# Mutating an antibody against a bacterial nucleotidyltransferase

The starting design is an antibody Fv modelled against a bacterial nucleotidyltransferase, possibly a single domain of it.

Target: MADRTDLKAALKIVEKYAELLKETMDVKGVYLFGSFVRGGFDEDSDIDVAVISDEFNGDIVDDTLKLMRIRRKVDNRIEPHPFLAKDFNENNPFVRELMSNNIKVA

Starting design: VH: QVQLKESGPGLVAPSQSLSITCTVSGFSLTDYDVHWVRQPPGKGLEWLGVILNLGLKFYNSALMSRLSINRDNSKSQVFLKLNSLQTDDTAIYYCARGGPLFANSPDYWGQGTLVTVSA VL: DIQMTQSPASLSASVGETVTITCRASENIFFNLAWYQHKQGKSPQLLVYNLMFLAEGVPSRFSGSGSGTQFSLKINSLQPEDFGSYYCQHTVSSRRTFGGGTKLEIK

Folding the sequences together gives this model.
Amino acid sequence: MADRTDLKAALKIVEKYAELLKETMDVKGVYLFGSFVRGGFDEDSDIDVAVISDEFNGDIVDDTLKLMRIRRKVDNRIEPHPFLAKDFNENNPFVRELMSNNIKVA
Amino acid sequence: QVQLKESGPGLVAPSQSLSITCTVSGFSLTDYDVHWVRQPPGKGLEWLGVILNLGLKFYNSALMSRLSINRDNSKSQVFLKLNSLQTDDTAIYYCARGGPLFANSPDYWGQGTLVTVSA
Amino acid sequence: DIQMTQSPASLSASVGETVTITCRASENIFFNLAWYQHKQGKSPQLLVYNLMFLAEGVPSRFSGSGSGTQFSLKINSLQPEDFGSYYCQHTVSSRRTFGGGTKLEIK
């Protein structure tokens, strides 16, 4: 069962990830979501992170790989989800779900 | 240094519209969310809505038919508009900065501006 | 909508005492809870976010705890500047409901 210590650790990991992302790209937002904010995670759970930037090219595979190259310097449990800033709006069903339960880290 | 300041009309008649401007300094509206909160006399705090750094907006569901939030990033201003005023809309209105270091929770608040809705 | 029930509505205490204020949510809000201090004539001030993290500049005598639907703000060794009103707020989704407040008065 998830507890306060595990969330605190996940936030610290995502904060470091956000710092590294900002060194390499223009980051418009970083959100922790998924099981770590709902409290249903364990030590094997992915750390779901939404990353918003104008610098993504819009190809989900390429954009995700860019984010994964950076996560290896932090924690391999990070599961990055790239978004173009223009696609981060209320018409996107994933954005609506994300905004229902998240912690904005950056 | 981070500052927010509300500017509103003071006294407004019922059925009219309320417009309040939040002028910010020390940060960019493209980097931080801005929340609106009010406190009626003798009552607790009531969250009104938020505009995110990316421009997405969310409103208190009880007020959303009468409420809009807009901004002008180049002027560092956020605007609150509340239509069809009633006397129970009398309150101190605050704007407050949220994101990214404090996870959706407003950290810096304006001093507030009192708006009285009276015939 | 998620309702926040805060208790007690008012509380009297002396400098040096320890107090606890509670907040109950109508449904599971996970870690999505904040605490604010609001003194008359001042703006509200964030104390605790995401259940247990202290905002910048907040003394360590403040602490937040709880889980699911039951939450507490504890203030150890009260100081004169701690008297005022306290509010919890859920931060789940786009809606952000405050509790009814607790007025902490000097005894």

H: and L: mark the antibody's heavy and light chains, and target residues have no prefix. Numbering is sequential along each chain.

The light chain lies against a helix bearing R4, L7, K8 and L11. Heavy-chain CDR-H2 covers K28, F88 and M99, CDR-H3 runs beside the target's C-terminal strand, and H:D33 forms a salt bridge with K104. All structures and outcomes here are computed, and none has been measured.

Each mutant is built on the best design so far, the baseline, and compared with it.

## L:F31W

Problem: L:F31 rests on L7. What does a larger ring do?

Solution: Computed binding is about level, so the baseline stays. Tryptophan adds contacts with A2 and V37, including a hydrogen bond to the V37 backbone, without evident benefit.

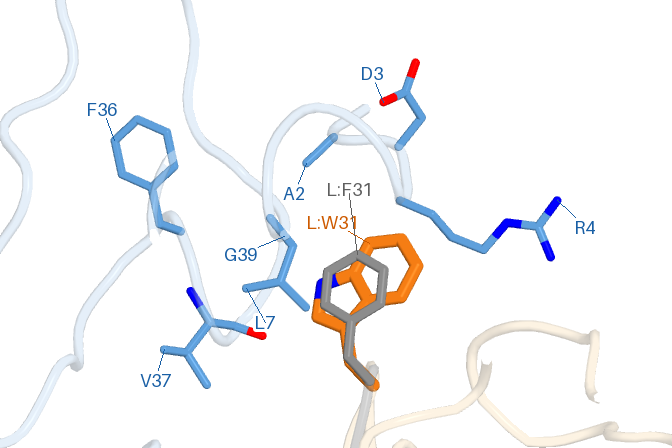
L:F31W near A2, L7 and V37, with the old side chain gray, the new orange and the target blue. Dashes in these pictures mark polar contacts in a single prediction; a bond that most other predictions lack is treated as absent in the text.

## H:N53F and L:S93Y

Problem: H:N53 hydrogen-bonds to K104 and the K28 backbone, while L:S93 pairs backbones with S100. How do aromatics fare here?

Solution: The predicted effect is strongly negative, and no reliable pose emerges. Phenylalanine cannot make asparagine's hydrogen bonds, though either mutation could be responsible.

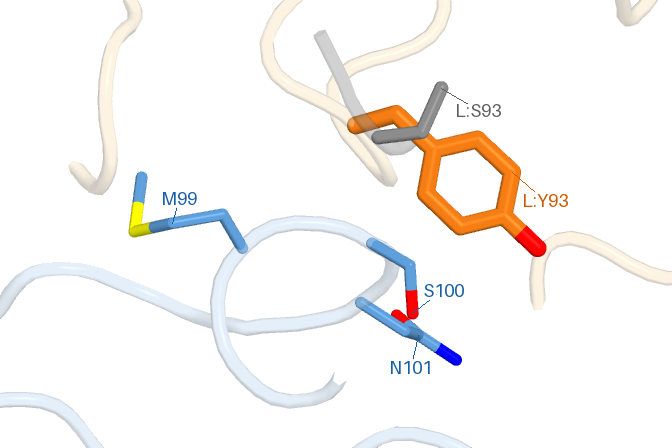
L:S93Y overlaid on the earlier pose, near M99, S100 and N101.

## H:P100E and H:A103V

Problem: H:P100 grazes K104, V105 and A106, and H:A103 shares a backbone hydrogen bond with K104. What follows from adding charge and branching?

Solution: Computed binding drops sharply, with no dependable placement. Valine might crowd the strand, or losing proline might loosen the loop.

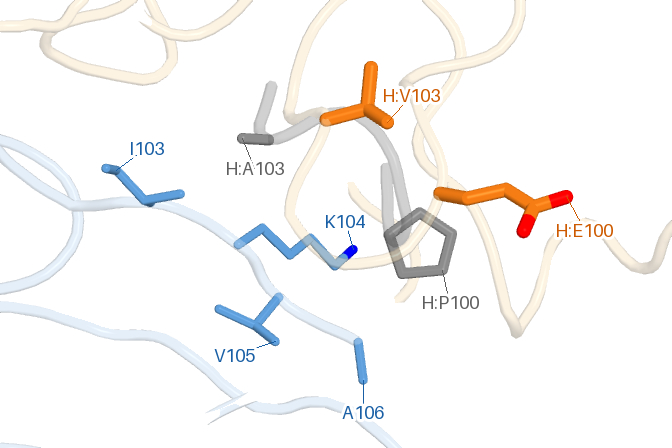
H:P100E and H:A103V overlaid on the earlier pose, beside I103 through A106.

## H:A103V and L:M52L

Problem: H:A103 bonds to the K104 backbone, and L:M52 leans on R4. What if valine and leucine replace them?

Solution: By the model, this mutant is far less likely to bind. Its pose is uncertain. Suspicion falls on the recurring valine, although it is not tested alone.

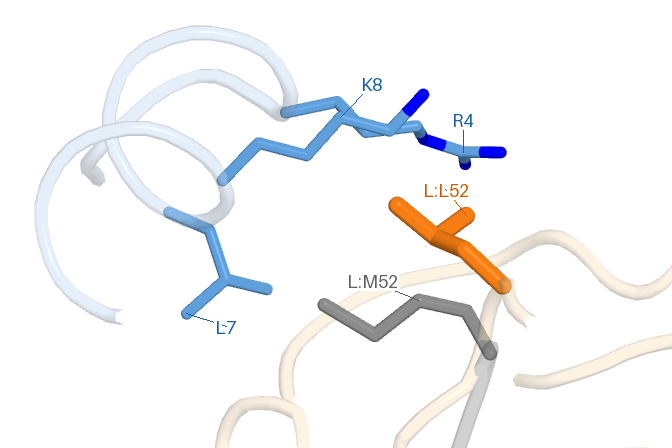
L:M52L near R4, L7 and K8.

## H:N53W

Problem: H:N53 links K28 and K104 through hydrogen bonds. How does tryptophan compare?

Solution: It is predicted to be severely damaging, leaving no convincing complex. This site probably needs a compact side chain that can bond to both partners.

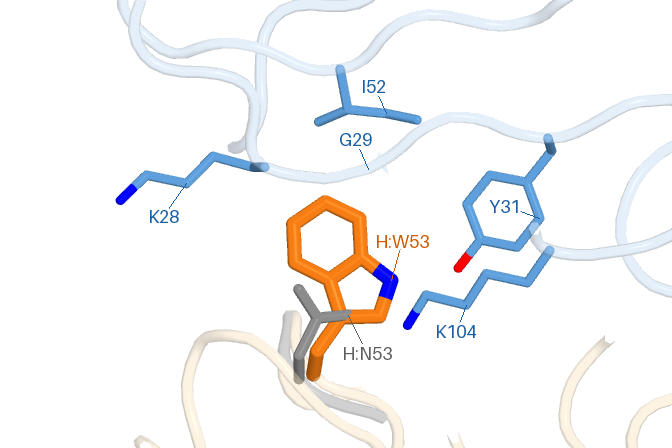
H:N53W overlaid on the earlier pose, among K28, Y31 and K104.

## H:N53E and L:N32M

Problem: H:N53 bonds to K28 and K104, and L:N32 to N101. What happens when both amides are replaced?

Solution: Computed binding goes far down, and the model cannot settle on a pose. Glutamate might attract lysine but cannot donate a hydrogen bond. Methionine also gives up a polar group, so the cause is unresolved.

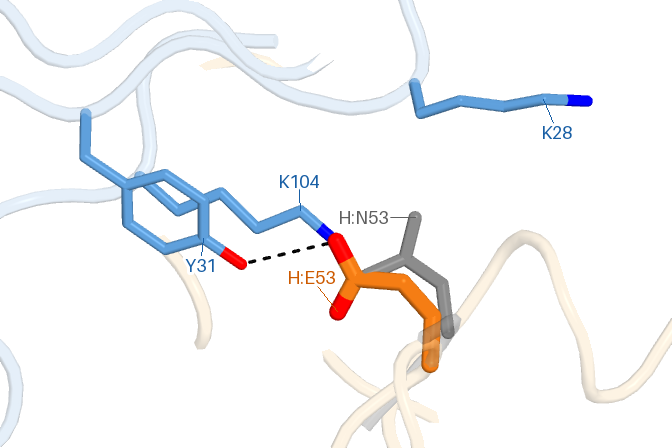
H:N53E beside K28, Y31 and K104.

## H:L56R and L:N32L

Problem: H:L56 lies against N89 and E90, while L:N32 bonds to N101. What do arginine and leucine bring?

Solution: The predicted effect is very negative, with no trustworthy pose to inspect. Losing the L:N32 amide may matter, but so may arginine's length and charge.

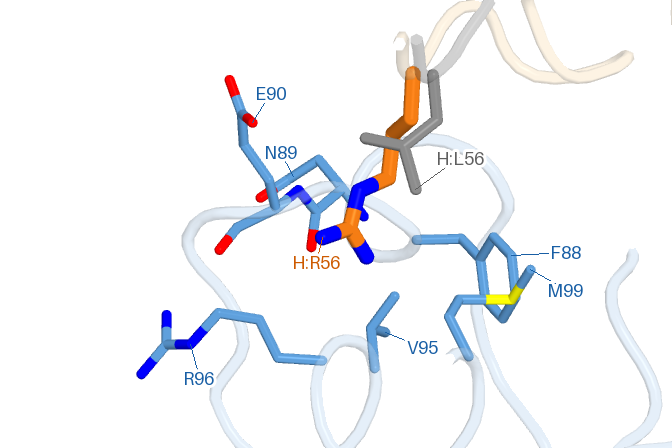
H:L56R overlaid on the earlier pose, near F88, N89 and E90.

## L:M52F

Problem: L:M52 touches R4. What does a ring do in place of this flexible chain?

Solution: Computed binding goes up, and L:M52F enters the baseline. Phenylalanine still touches R4, while H:L52 loses contact with M99. A flat ring may offer arginine a better packing surface.

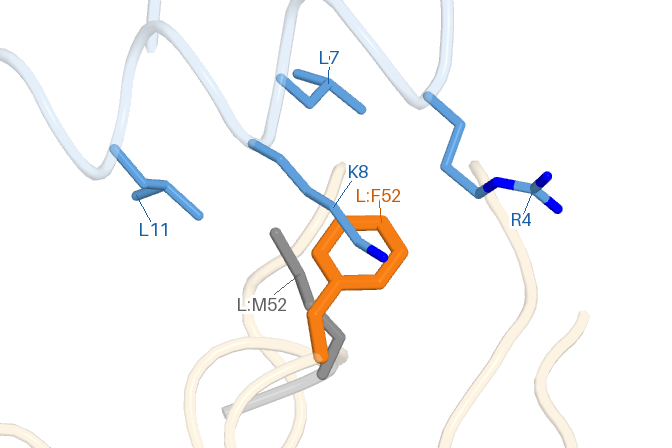
L:M52F near R4, L7 and K8, with the old binder overlaid on the new pose.

## H:L101V

Problem: H:L101 sits against E15. Does shortening it matter?

Solution: Valine is predicted to be tolerated, with no gain, and is not kept. It only brushes E15, K104 and V105, but a new backbone bond between H:P100 and A106 may compensate.

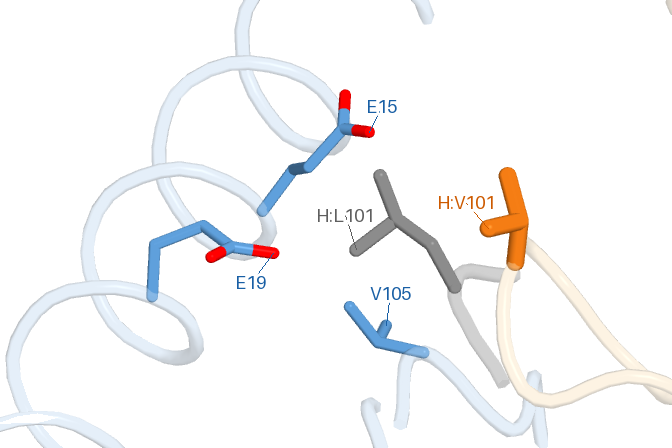
H:L101V near E15, E19 and V105.

## H:L101I and H:A103V

Problem: H:L101 contacts E15, and H:A103 contacts K104. How does the loop take two side chains that branch near the backbone?

Solution: Binding becomes much less likely in the model, and no clear pose forms. Every mutant containing H:A103V has behaved this way, suggesting little room beside the strand.

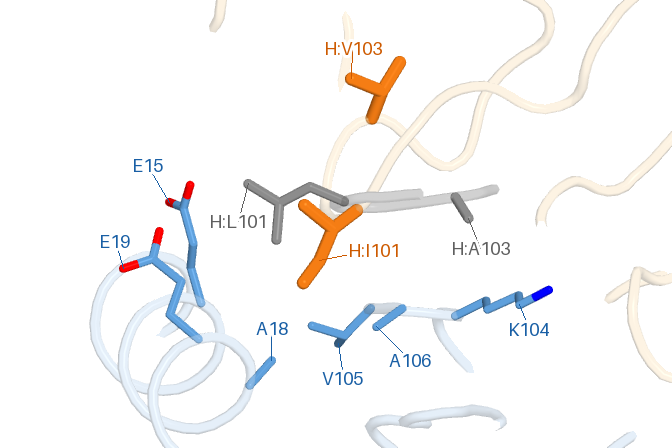
H:L101I and H:A103V with E15, E19, K104 and V105.

## H:F102W and L:F52P

Problem: H:F102 nestles against L11, E15 and V105, and L:F52 against R4. What comes of enlarging one ring and trading the other for proline?

Solution: The predicted effect is negative. Tryptophan touches L11 and I103, and proline retains R4. Neighbouring residues gain contacts with R4, but L:F53 loses L11, so proline may be reshaping CDR-L2.

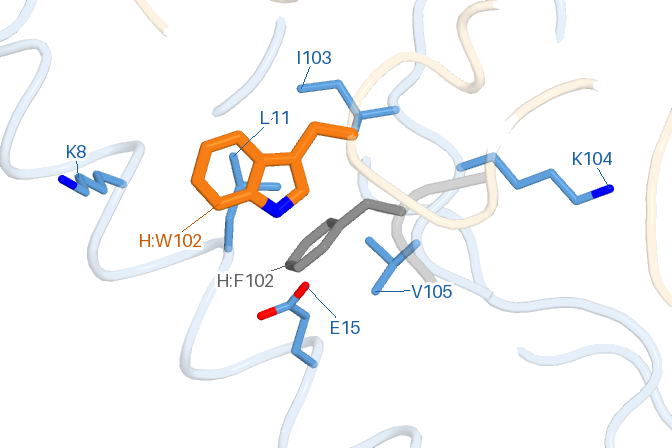
H:F102W near L11, E15 and I103.

## H:F102W

Problem: H:F102 contacts L11, E15 and V105. What does tryptophan do with L:F52 left in place?

Solution: It is predicted to be advantageous and joins the baseline. It keeps those partners, reaches V14, L32 and I103, and hydrogen-bonds to E15 and the V105 backbone. The indole appears to fill a largely hydrophobic groove between helix and strands, which implicates proline in the previous result.

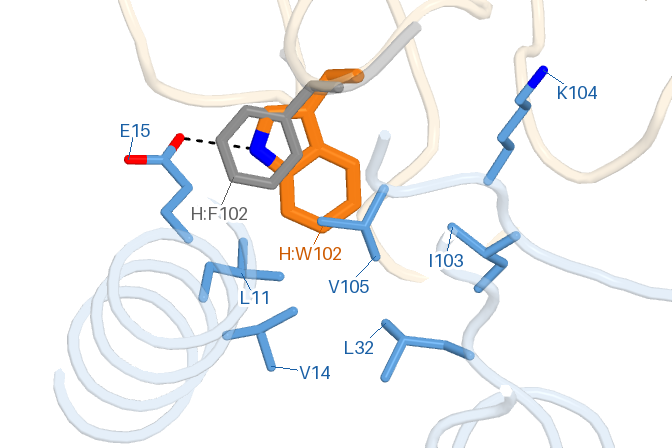
H:F102W among L11, V14, E15, L32, I103 and V105.

## H:P100S and H:L101I

Problem: The H:P100 backbone now bonds to K22, and H:L101 touches E19. How do serine and isoleucine compare?

Solution: The pair is more likely to bind, by the model, and both are carried forward. Serine adds a side-chain hydrogen bond to K22, while isoleucine spans E15, A18 and E19. Either or both may improve the fit along the helix.

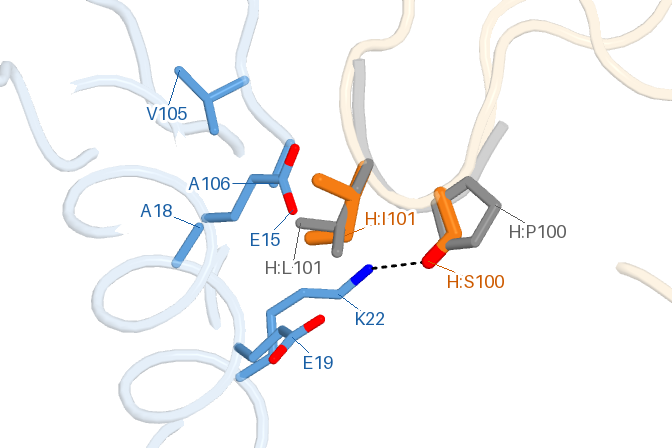
H:P100S and H:L101I beside E15, A18, E19 and K22.

## H:P106A and L:S94T

Problem: H:P106 has no lasting target contact, and L:S94 only skims M99 and N102. Do such peripheral positions matter?

Solution: The predicted effect is positive, making this the baseline. Threonine hydrogen-bonds to N102 and the M99 backbone, while alanine stays out of contact. Elsewhere, H:D31 gains a salt bridge to K28 and H:A103 engages V105 and A106, though H:W102 loses its bond to E15. Threonine offers the more direct explanation, but alanine may help CDR-H3 settle.

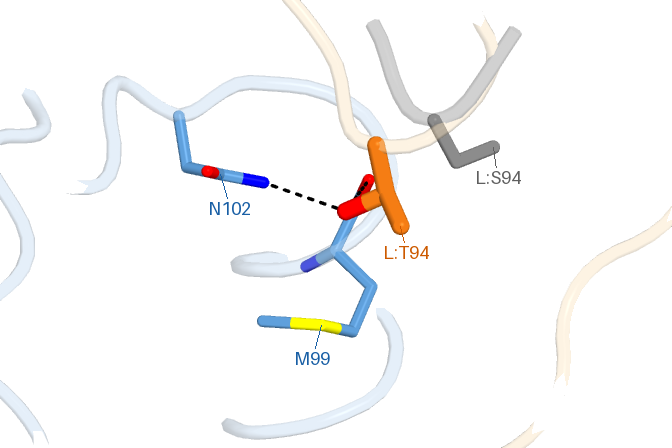
L:S94T beside M99 and N102.

## H:A103L and L:N50F

Problem: H:A103 pairs backbones with K104 and V105 and touches A106, while L:N50 hardly reaches L11. What does more hydrophobic bulk do?

Solution: Computed binding goes down. Phenylalanine meets L11 and I103, but leucine leaves the strand, and the H:D31 salt bridge and the H:S100 side-chain bond disappear. Those losses probably outweigh the added packing.

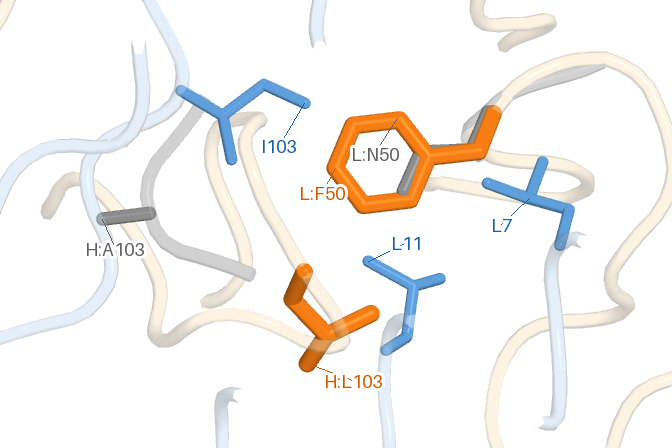
H:A103L and L:N50F with L7, L11 and I103, the old binder overlaid on the new pose.

## H:W102F

Problem: H:W102 contacts L11, V14, E15, L32, I103 and V105. With its neighbours changed, how does phenylalanine fare?

Solution: The reversal is predicted to be highly damaging. Despite backbone bonds to K104 and V105, phenylalanine misses V14, E15 and L32, and H:S100 and H:I101 lose helix contacts. Tryptophan seems to anchor the whole loop.

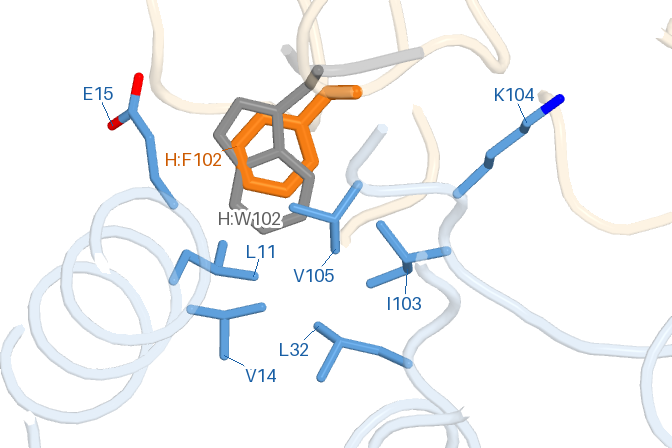
H:W102F among L11, V14, L32 and V105.

## H:D31E and H:I101L

Problem: H:D31 forms a salt bridge with K28, and H:I101 covers E15, A18, E19 and K22. What do two conservative swaps change?

Solution: The model finds this mutant less likely to bind. Glutamate loses K28, leucine keeps only E19, and H:A103 lets go of V105 and A106. Length and branching apparently count, though the two effects cannot be separated.

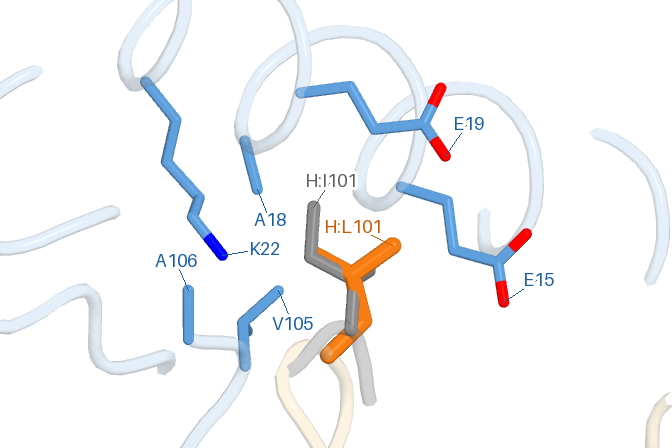
H:I101L beside E15, A18, E19 and K22.

## H:L56P

Problem: H:L56 lies across F88, N89 and E90. What does proline do here?

Solution: Computed binding falls steeply. Proline keeps F88 and N89 but not E90, and H:D31 and H:A103 also lose contacts. The small local change hardly explains the drop, so a backbone distortion may be spreading through the interface.

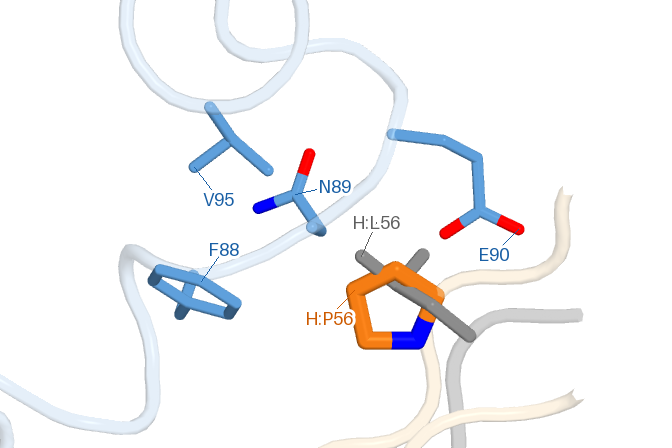
H:L56P near F88, N89 and E90.

## The final design and what this target wants

The best design carries L:M52F, H:F102W, H:P100S, H:L101I, H:P106A and L:S94T. Its predicted binding is far better than the starting design's, and its interface is modelled with confidence.

Final design: VH: QVQLKESGPGLVAPSQSLSITCTVSGFSLTDYDVHWVRQPPGKGLEWLGVILNLGLKFYNSALMSRLSINRDNSKSQVFLKLNSLQTDDTAIYYCARGGSIWANSADYWGQGTLVTVSA VL: DIQMTQSPASLSASVGETVTITCRASENIFFNLAWYQHKQGKSPQLLVYNLFFLAEGVPSRFSGSGSGTQFSLKINSLQPEDFGSYYCQHTVSTRRTFGGGTKLEIK

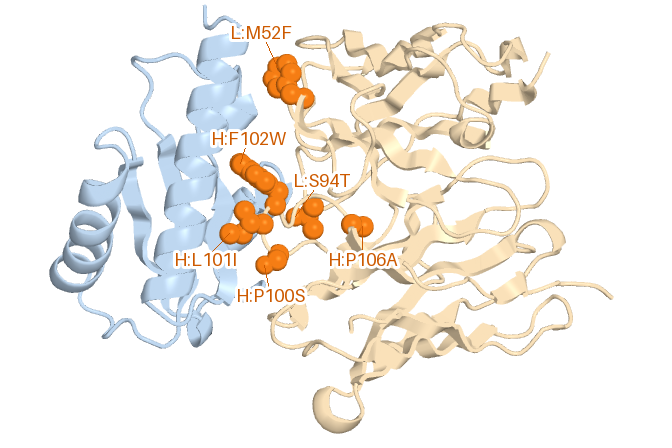
The final complex, with the target pale blue, the binder pale orange and the mutated side chains as orange spheres.

The predictions favor a CDR-H3 that holds both the helix and the C-terminal strand. H:W102 has the clearest support, as a large aromatic filling the groove between them. Beside it, small polar H:S100 bonds to K22 and branched H:I101 follows the helix, although they were gained as a pair. Little H:A103 appears to let the backbones meet.

Around that core, the model prefers a compact amide at H:N53, leucine at H:L56 near F88, and an aromatic at L:F52 against R4. The best design also places acidic H:D31 and H:D33 opposite K28 and K104, and the L:T94 hydroxyl by M99 and N102.

The predictions argue against replacing H:N53 with a bulky ring, shrinking H:W102, or putting proline at H:L56 or L:F52. Enlarging H:A103 also looks risky, though that evidence comes only from paired mutations. Extra contacts alone, as with L:F31W, do not ensure better computed binding.